Interviewer: The target is a bacterial arsenate reductase: MALTIWHNPRCSKSRATLALIEAAGIDPEVRRYLDDPPSPAELGATLEALGLQPWELARMGEPLAAELGLSDLRRDATARDEWIAILSANPRLIERPVVITGDGRAALGRPPENVAGLL

The starting binder is a nanobody: QVQLQESGGGLVQPGGSLRLSCAASGFTVSSYNMYWVRQAPEKGLEWVSTILKTKGYTYYKDSVKGRFTVSRDNAKNTLYLQMNSLKPEDAAQYYCARTLTSESELEYRGQGTQVTVSS

Predicted starting complex, target first:
């Protein structure tokens, strides 16, 4: 089974999610998304698979979110591509972990057990 | 009282360049997130570029990244869009706008300026 995890080793939810995947006997592709950010096209496809709008995947509690003034940014359909561009350029703002299957399903591992249905 | 005046459009060959200007009155451009949007005939508004009030960070629609540059001149209270390597798909009416609320979006953009790219 082809699986990719957008992993942050400093995040307990990300480590627990990776452990669940490995316990299921799967060797996932581990993407260090902070160092290798998703492109806007990848983010767009991932958000569709998650069933989320980009502002729902944004870590609004990050100091960078306040620095960029994201609370003032509109959250309607005309802003979708703009939010995607911002998240792609500032991967610290992307909620983790995201798990993506080779057949295009995705889940956010918060809690880590959310990914069980993908395994 | 808030007014935006776009200018600098015209007819250009593919691969050509244009520089659009947006003169603002009634507010200070550096106090708002400012953006460029465009509309081709019988299409909806399309986001092109943003320049944030915070530190002047810039973001671009993926299809124009590397070809277009947004900037502002705070002394002249003017926003610019430098468009290089123009393609037929860039032909549109271009508008500048400031940070929008859904009900005020059309009131805070100018009349636009037409960009035509002949093949």
């Amino acid at each position: 089974m082809a699986l990719t995890i957008w992993h942050n080793p400093r995040c307990s939810k990300s480590r627990a999610t990776l452990a669940l995947i490995e316990a299921a006997g799967i060797d996932p592709e581990v993407r260090r998304y902070l160092d290798d950010p998703p492109s806007p096209a990848e983010l767009g496809a991932t958000l569709e698979a998650l069933g989320l709008q980009p502002w729902e995947l944004a870590r609004m509690g990050e100091p960078l979110a306040a620095e960029l003034g994201l609370s003032d940014l509109r959250r309607d359909a005309t802003a979708r591509d703009e939010w995607i561009a911002i998240l792609s350029a500032n991967p610290r703002l992307i909620e983790r972990p995201v798990v993506i299957t080779g057949d295009g399903r995705a889940a956010l591992g918060r809690p880590p057990e959310n990914v069980a249905g993908l395994l | 009282q808030v007014q935006l005046q776009e200018s600098g459009g015209g007819l250009v060959q593919p691969g050509g360049s244009l520089r659009l200007s947006c003169a603002a009155s009634g507010f200070t451009v550096s106090s708002y997130n400012m953006y460029w949007v465009r509309q081709a005939p019988e299409k909806g508004l399309e986001w092109v570029s943003t320049i944030l009030k915070t530190k002047g960070y810039t973001y671009y629609k993926d299809s124009v990244k590397g070809r277009f540059t947004v900037s502002r001149d705070n002394a002249k209270n003017t926003l610019y869009l430098q468009m290089n390597s123009l393609k037929p798909e860039d032909a549109a009416q271009y508008y500048c706008a400031r940070t929008l609320t859904s009900e005020s979006e059309l009131e805070y953009r100018g009349q636009g300026t037409q960009v035509t790219v002949s093949s």

How does it sit?

Designer: Every structure and binding change here is a computed prediction, not an observation. Numbering runs sequentially along each chain, without an antibody scheme.

The binder leans on CDR2 and nearby framework. Its Lys53, Lys55 and Lys61 form salt bridges with target Asp72, Glu67 and Asp81, respectively. Its Leu52 and Tyr57 rest against target Leu68, its Trp47 and Tyr59 cover a target helix, and its Thr50 hydrogen-bonds to target Glu82.

Interviewer: Tighter or looser binding after changing binder tyrosine 57 to glutamate?

Designer: Tighter, by prediction, making this the current lead. Glu57 still touches target Leu68 but loses tyrosine's hydrogen bond to target Glu67. The gain may arise elsewhere: binder Tyr35 meets target Arg74, and binder Ser102 adds hydrogen bonds to the target backbone.

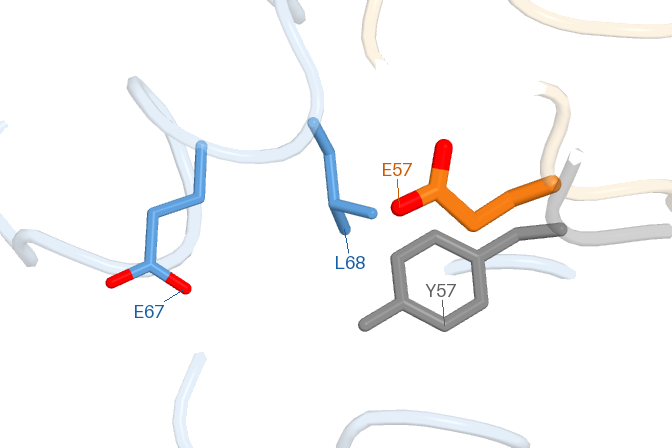
Tyrosine 57 to glutamate, with the old side chain gray, the new one orange, and target Glu67 and Leu68 blue. Each close-up shows one of several predicted models, with close polar atoms joined by dashes; the description keeps to bonds found in a majority of the models.

Interviewer: Is serine 102 to glutamate, with glutamate 105 to asparagine, worth it?

Designer: Probably not; predicted binding falls sharply. Ser102 lies against the target loop from Ser71 to Arg75, where glutamate might be crowded or repelled by target Asp72. No reliable pose emerges, so neither change can be singled out.

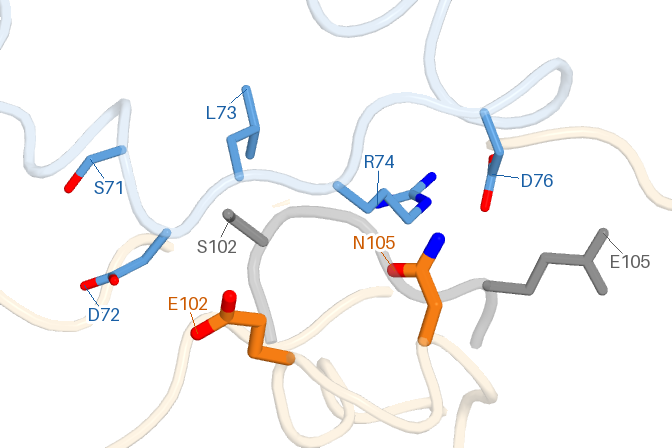
Serine 102 to glutamate and glutamate 105 to asparagine, overlaid on the earlier pose beside target Asp72 and Asp76.

Interviewer: How would binding shift with asparagine 33 to phenylalanine?

Designer: It would probably not shift. The ring settles against target Asp72 and Leu73, which asparagine only grazes, but binder Ser102 loses contacts with that loop, perhaps cancelling the benefit.

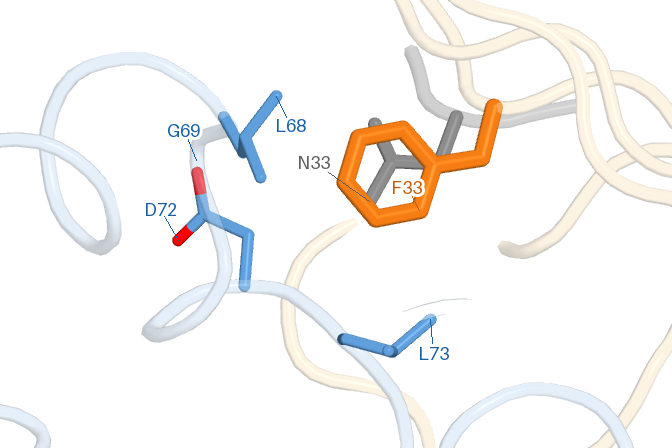
Asparagine 33 to phenylalanine, near target Asp72 and Leu73.

Interviewer: Does asparagine 33 to arginine, with leucine 52 to tyrosine, count as a gain?

Designer: Yes, a predicted gain, and this becomes the current lead. Arg33, in CDR1, is long enough to hydrogen-bond to the backbone of target Gly69 and Asp72. Tyr52 keeps target Leu68, reaches Ile86 and hydrogen-bonds to Glu82. Either change could be responsible, and the gain comes despite binder Lys53 losing its salt bridge.

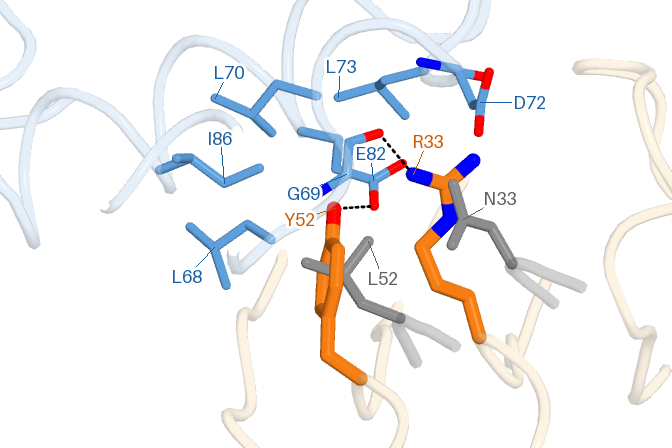
Asparagine 33 to arginine and leucine 52 to tyrosine, with target Leu68, Gly69, Asp72 and Glu82.

Interviewer: Are serine 31 to aspartate and threonine 99 to tyrosine tolerated together?

Designer: Yes, with computed affinity about unchanged, so neither is kept. Position 31 makes no lasting contact either way. Tyr99 newly hydrogen-bonds to the backbone of target Asp72 and Arg74, but binder Arg33 loses some hold on that loop, suggesting a trade.

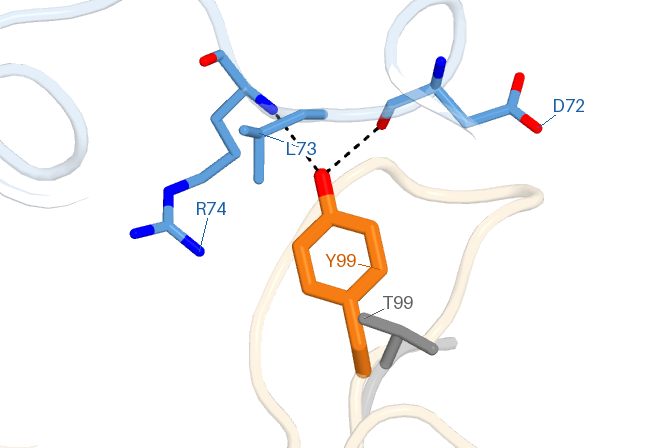
Threonine 99 to tyrosine, beside target Asp72, Leu73 and Arg74.

Interviewer: Tighter or looser after tyrosine 59 to leucine and serine 104 to glycine?

Designer: Much looser, in the prediction. Leu59 retains target Ala85 and Ile86 but misses Ala89 and the hydrogen bond to Asn90. Gly104 keeps its backbone bond to target Arg74 without serine's packing, and binder Lys55 loses its salt bridge.

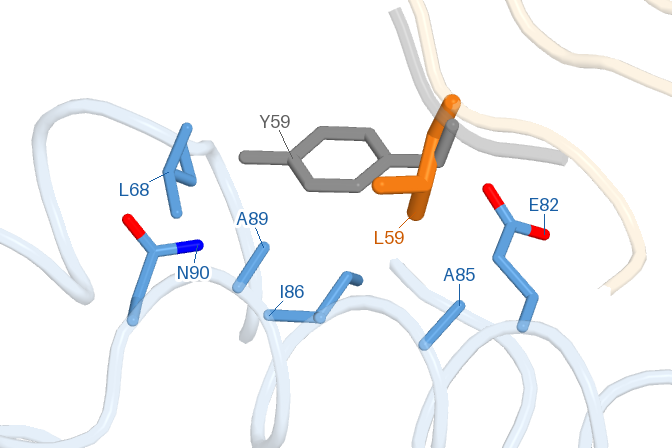
Tyrosine 59 to leucine, with target Ala85, Ile86, Ala89 and Asn90.

Interviewer: What about serine 104 to glutamine plus glutamate 105 to tryptophan? Worth it?

Designer: Probably not; a large loss is predicted, with no dependable pose. Ser104 sits against target Arg74, while Glu105 has no stable partner in the current lead. The added bulk may not suit this stretch of CDR3.

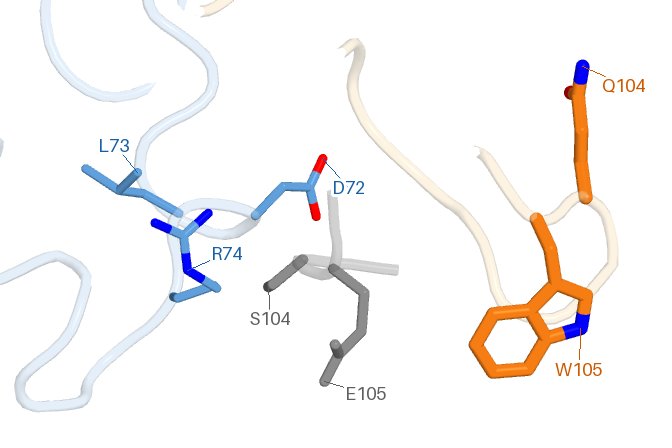
Serine 104 to glutamine and glutamate 105 to tryptophan, overlaid on the earlier pose near target Arg74.

Interviewer: How would binding respond to lysine 55 to glycine and glutamate 57 to tyrosine?

Designer: It would probably hold level, so the current lead stays. Glycine gives up the salt bridge to target Glu67. Tyr57 hydrogen-bonds to that residue, removes a negative charge beside it and reaches target Leu64, plausibly compensating.

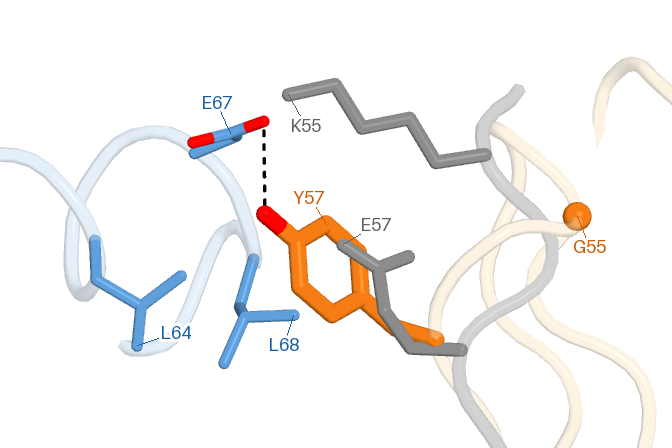
Lysine 55 to glycine and glutamate 57 to tyrosine, with target Leu64, Glu67 and Leu68.

Interviewer: Is valine 29 to phenylalanine a gain-of-binding change?

Designer: No, modelled binding drops steeply. Neither side chain holds the target, yet binder Tyr52 loses its bond to target Glu82, and binder Glu57 leaves target Leu68. The larger ring may disturb the binder's own loop packing.

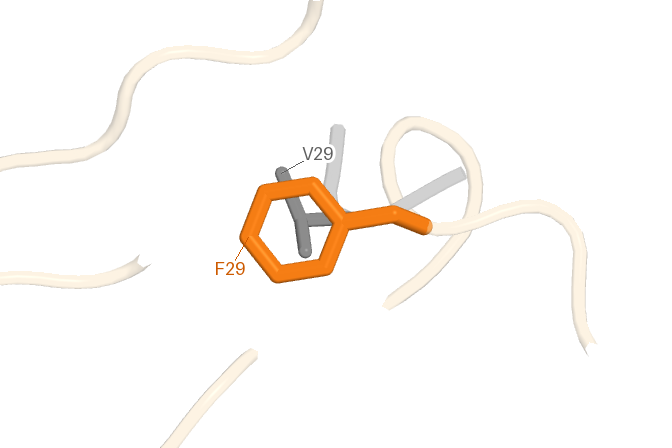
Valine 29 to phenylalanine, with no target residue close enough to draw.

Interviewer: Does affinity survive tyrosine 59 to tryptophan with serine 104 to glutamate?

Designer: No, predicted affinity falls a long way. The changes replace the binder's partners for target Asn90 and Arg74, but without a trustworthy pose, contacts cannot say which matters.

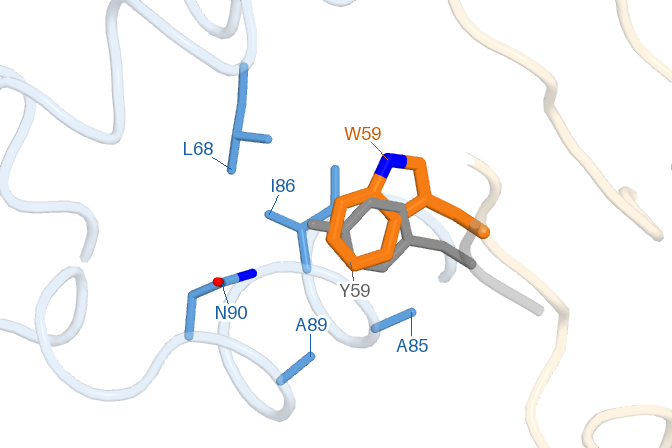
Tyrosine 59 to tryptophan, near target Leu68, Ile86 and Asn90.

Interviewer: Tighter or looser with arginine 33 to tyrosine and leucine 106 to valine?

Designer: Far looser, as computed, and the pose is uncertain. Tyrosine may not reproduce arginine's bonds to the target backbone, and the shorter valine may miss target Arg74, which Leu106 touches.

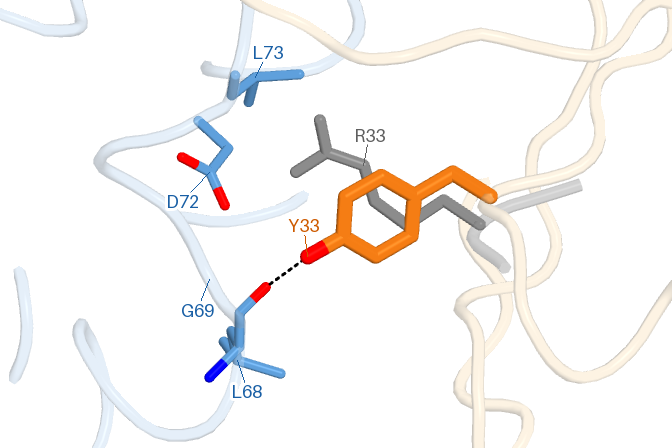
Arginine 33 to tyrosine, beside target Gly69, Asp72 and Leu73.

Interviewer: Would threonine 50 to asparagine and leucine 106 to lysine be worthwhile?

Designer: Probably not; binding is predicted to fall. Asn50 preserves the hydrogen bond to target Glu82, but Lys106 loses leucine's contact with target Arg74, possibly because both are positively charged.

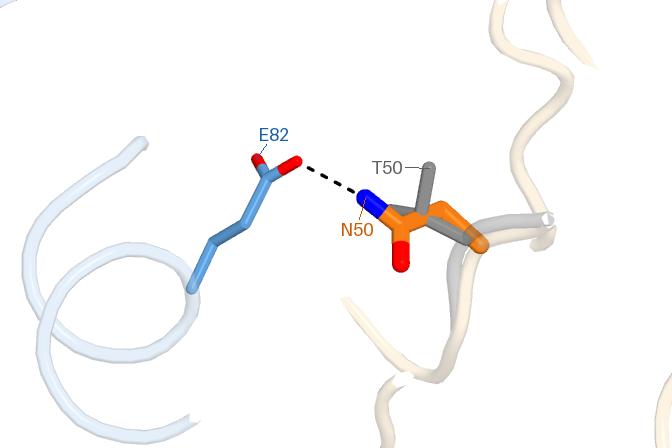
Threonine 50 to asparagine, with target Glu82.

Interviewer: How would binding shift with arginine 33 to isoleucine and threonine 50 to alanine?

Designer: It would likely weaken greatly. No convincing pose forms, and neither nonpolar side chain can replace the hydrogen bonds from Arg33 to the target loop or from Thr50 to target Glu82.

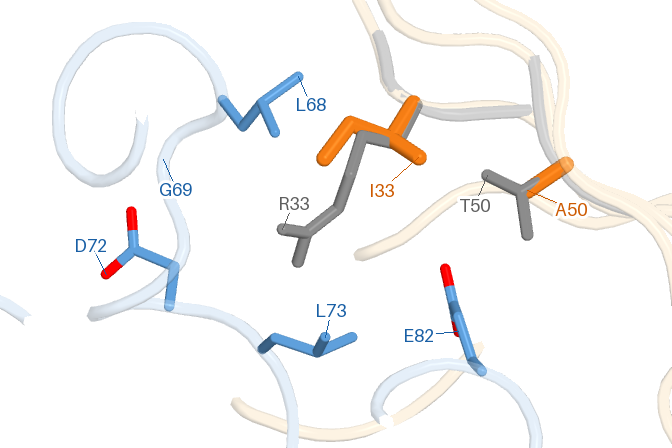
Arginine 33 to isoleucine and threonine 50 to alanine, overlaid on the earlier pose with target Gly69, Asp72 and Glu82.

Interviewer: Should tyrosine 59 to isoleucine with serine 104 to isoleucine count as a gain?

Designer: No, a heavy loss is expected. Like leucine, Ile59 reaches target Ala85 and Ile86 but not Ala89 or Asn90. Ile104 loses both the packing and the backbone bond with target Arg74.

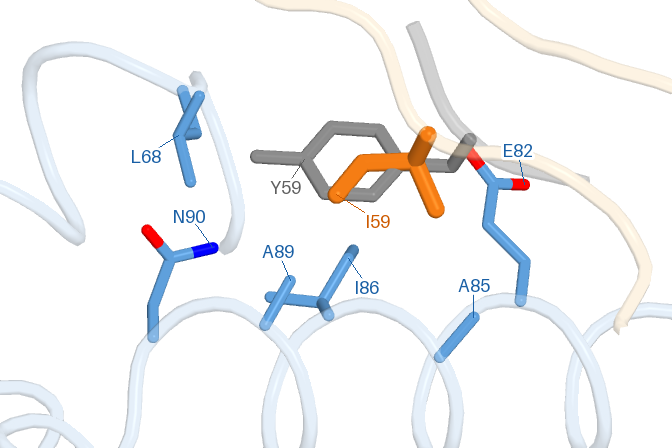
Tyrosine 59 to isoleucine, with target Ala85, Ile86, Ala89 and Asn90.

Interviewer: Are tyrosine 52 to asparagine and tyrosine 59 to tryptophan tolerated?

Designer: Yes, and predicted affinity even improves, making this the current lead. Asn52 trades tyrosine's contacts for a hydrogen bond to the backbone of target Leu68. Trp59 gives up target Ala89 and Asn90 but spans the nonpolar Leu68, Ala85 and Ile86, and binder Lys53 regains its salt bridge. The earlier Trp59 design may therefore have suffered from Glu104, or from crowding by Tyr52.

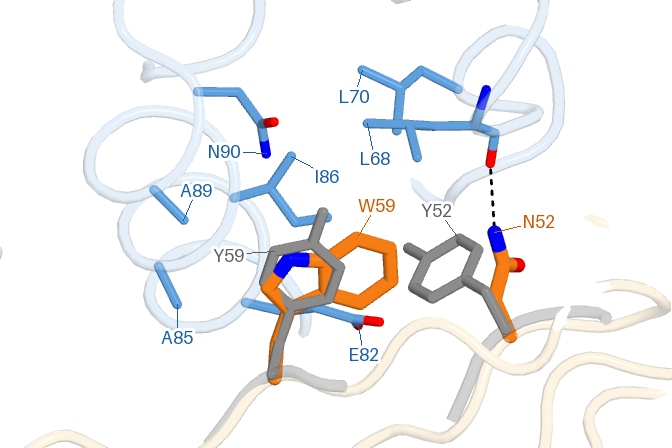
Tyrosine 52 to asparagine and tyrosine 59 to tryptophan, with target Leu68, Ala85 and Ile86.

Interviewer: Tighter or looser after lysine 53 to phenylalanine and glutamate 105 to arginine?

Designer: Much looser, by prediction, and the binder shifts position. Phe53 only brushes target Gly69 and cannot keep the salt bridge to Asp72, a plausible cause. Position 105 merely skims target Arg74 either way.

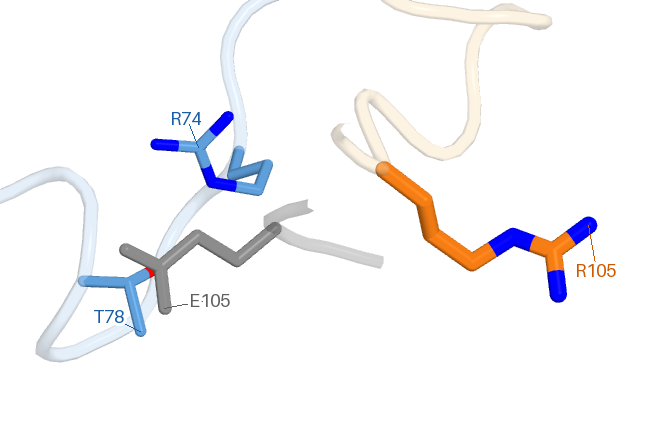
Glutamate 105 to arginine, near target Arg74 and Thr78.

Interviewer: Which design comes out best?

Designer: The one carrying Arg33, Asn52, Glu57 and Trp59, predicted to bind far better than the start, in a confidently modelled pose: QVQLQESGGGLVQPGGSLRLSCAASGFTVSSYRMYWVRQAPEKGLEWVSTINKTKGETWYKDSVKGRFTVSRDNAKNTLYLQMNSLKPEDAAQYYCARTLTSESELEYRGQGTQVTVSS

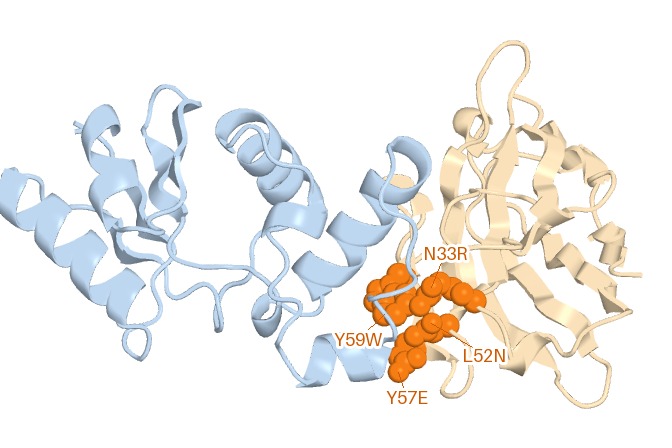
The final complex, with the target pale blue, the binder pale orange, and side chains that differ from the start as orange spheres.

Interviewer: So what does this target want from a binder?

Designer: The predictions favor positive side chains facing its acids: binder Arg33 and Lys53 at target Asp72, binder Lys55 at target Glu67, and binder Lys61 at target Asp81. They favor broad aromatics, binder Trp47 and Trp59, over the helix around target Ala85. Hydrogen bonds complete the fit, from binder Tyr35 and Thr50 to target Glu82, and from binder Arg33 and Asn52 to the target backbone around Leu68. Glutamate is favored at binder position 57, though its own contacts don't explain why.

On the binder, they argue against a bulky ring at 29, aliphatic residues at 59, and replacing Arg33, Lys53, Leu106 or the small serines at 102 and 104, although CDR3 makes no firm contact in the final model. Apart from position 29, those cautions rest on paired changes, so each residue's share is uncertain.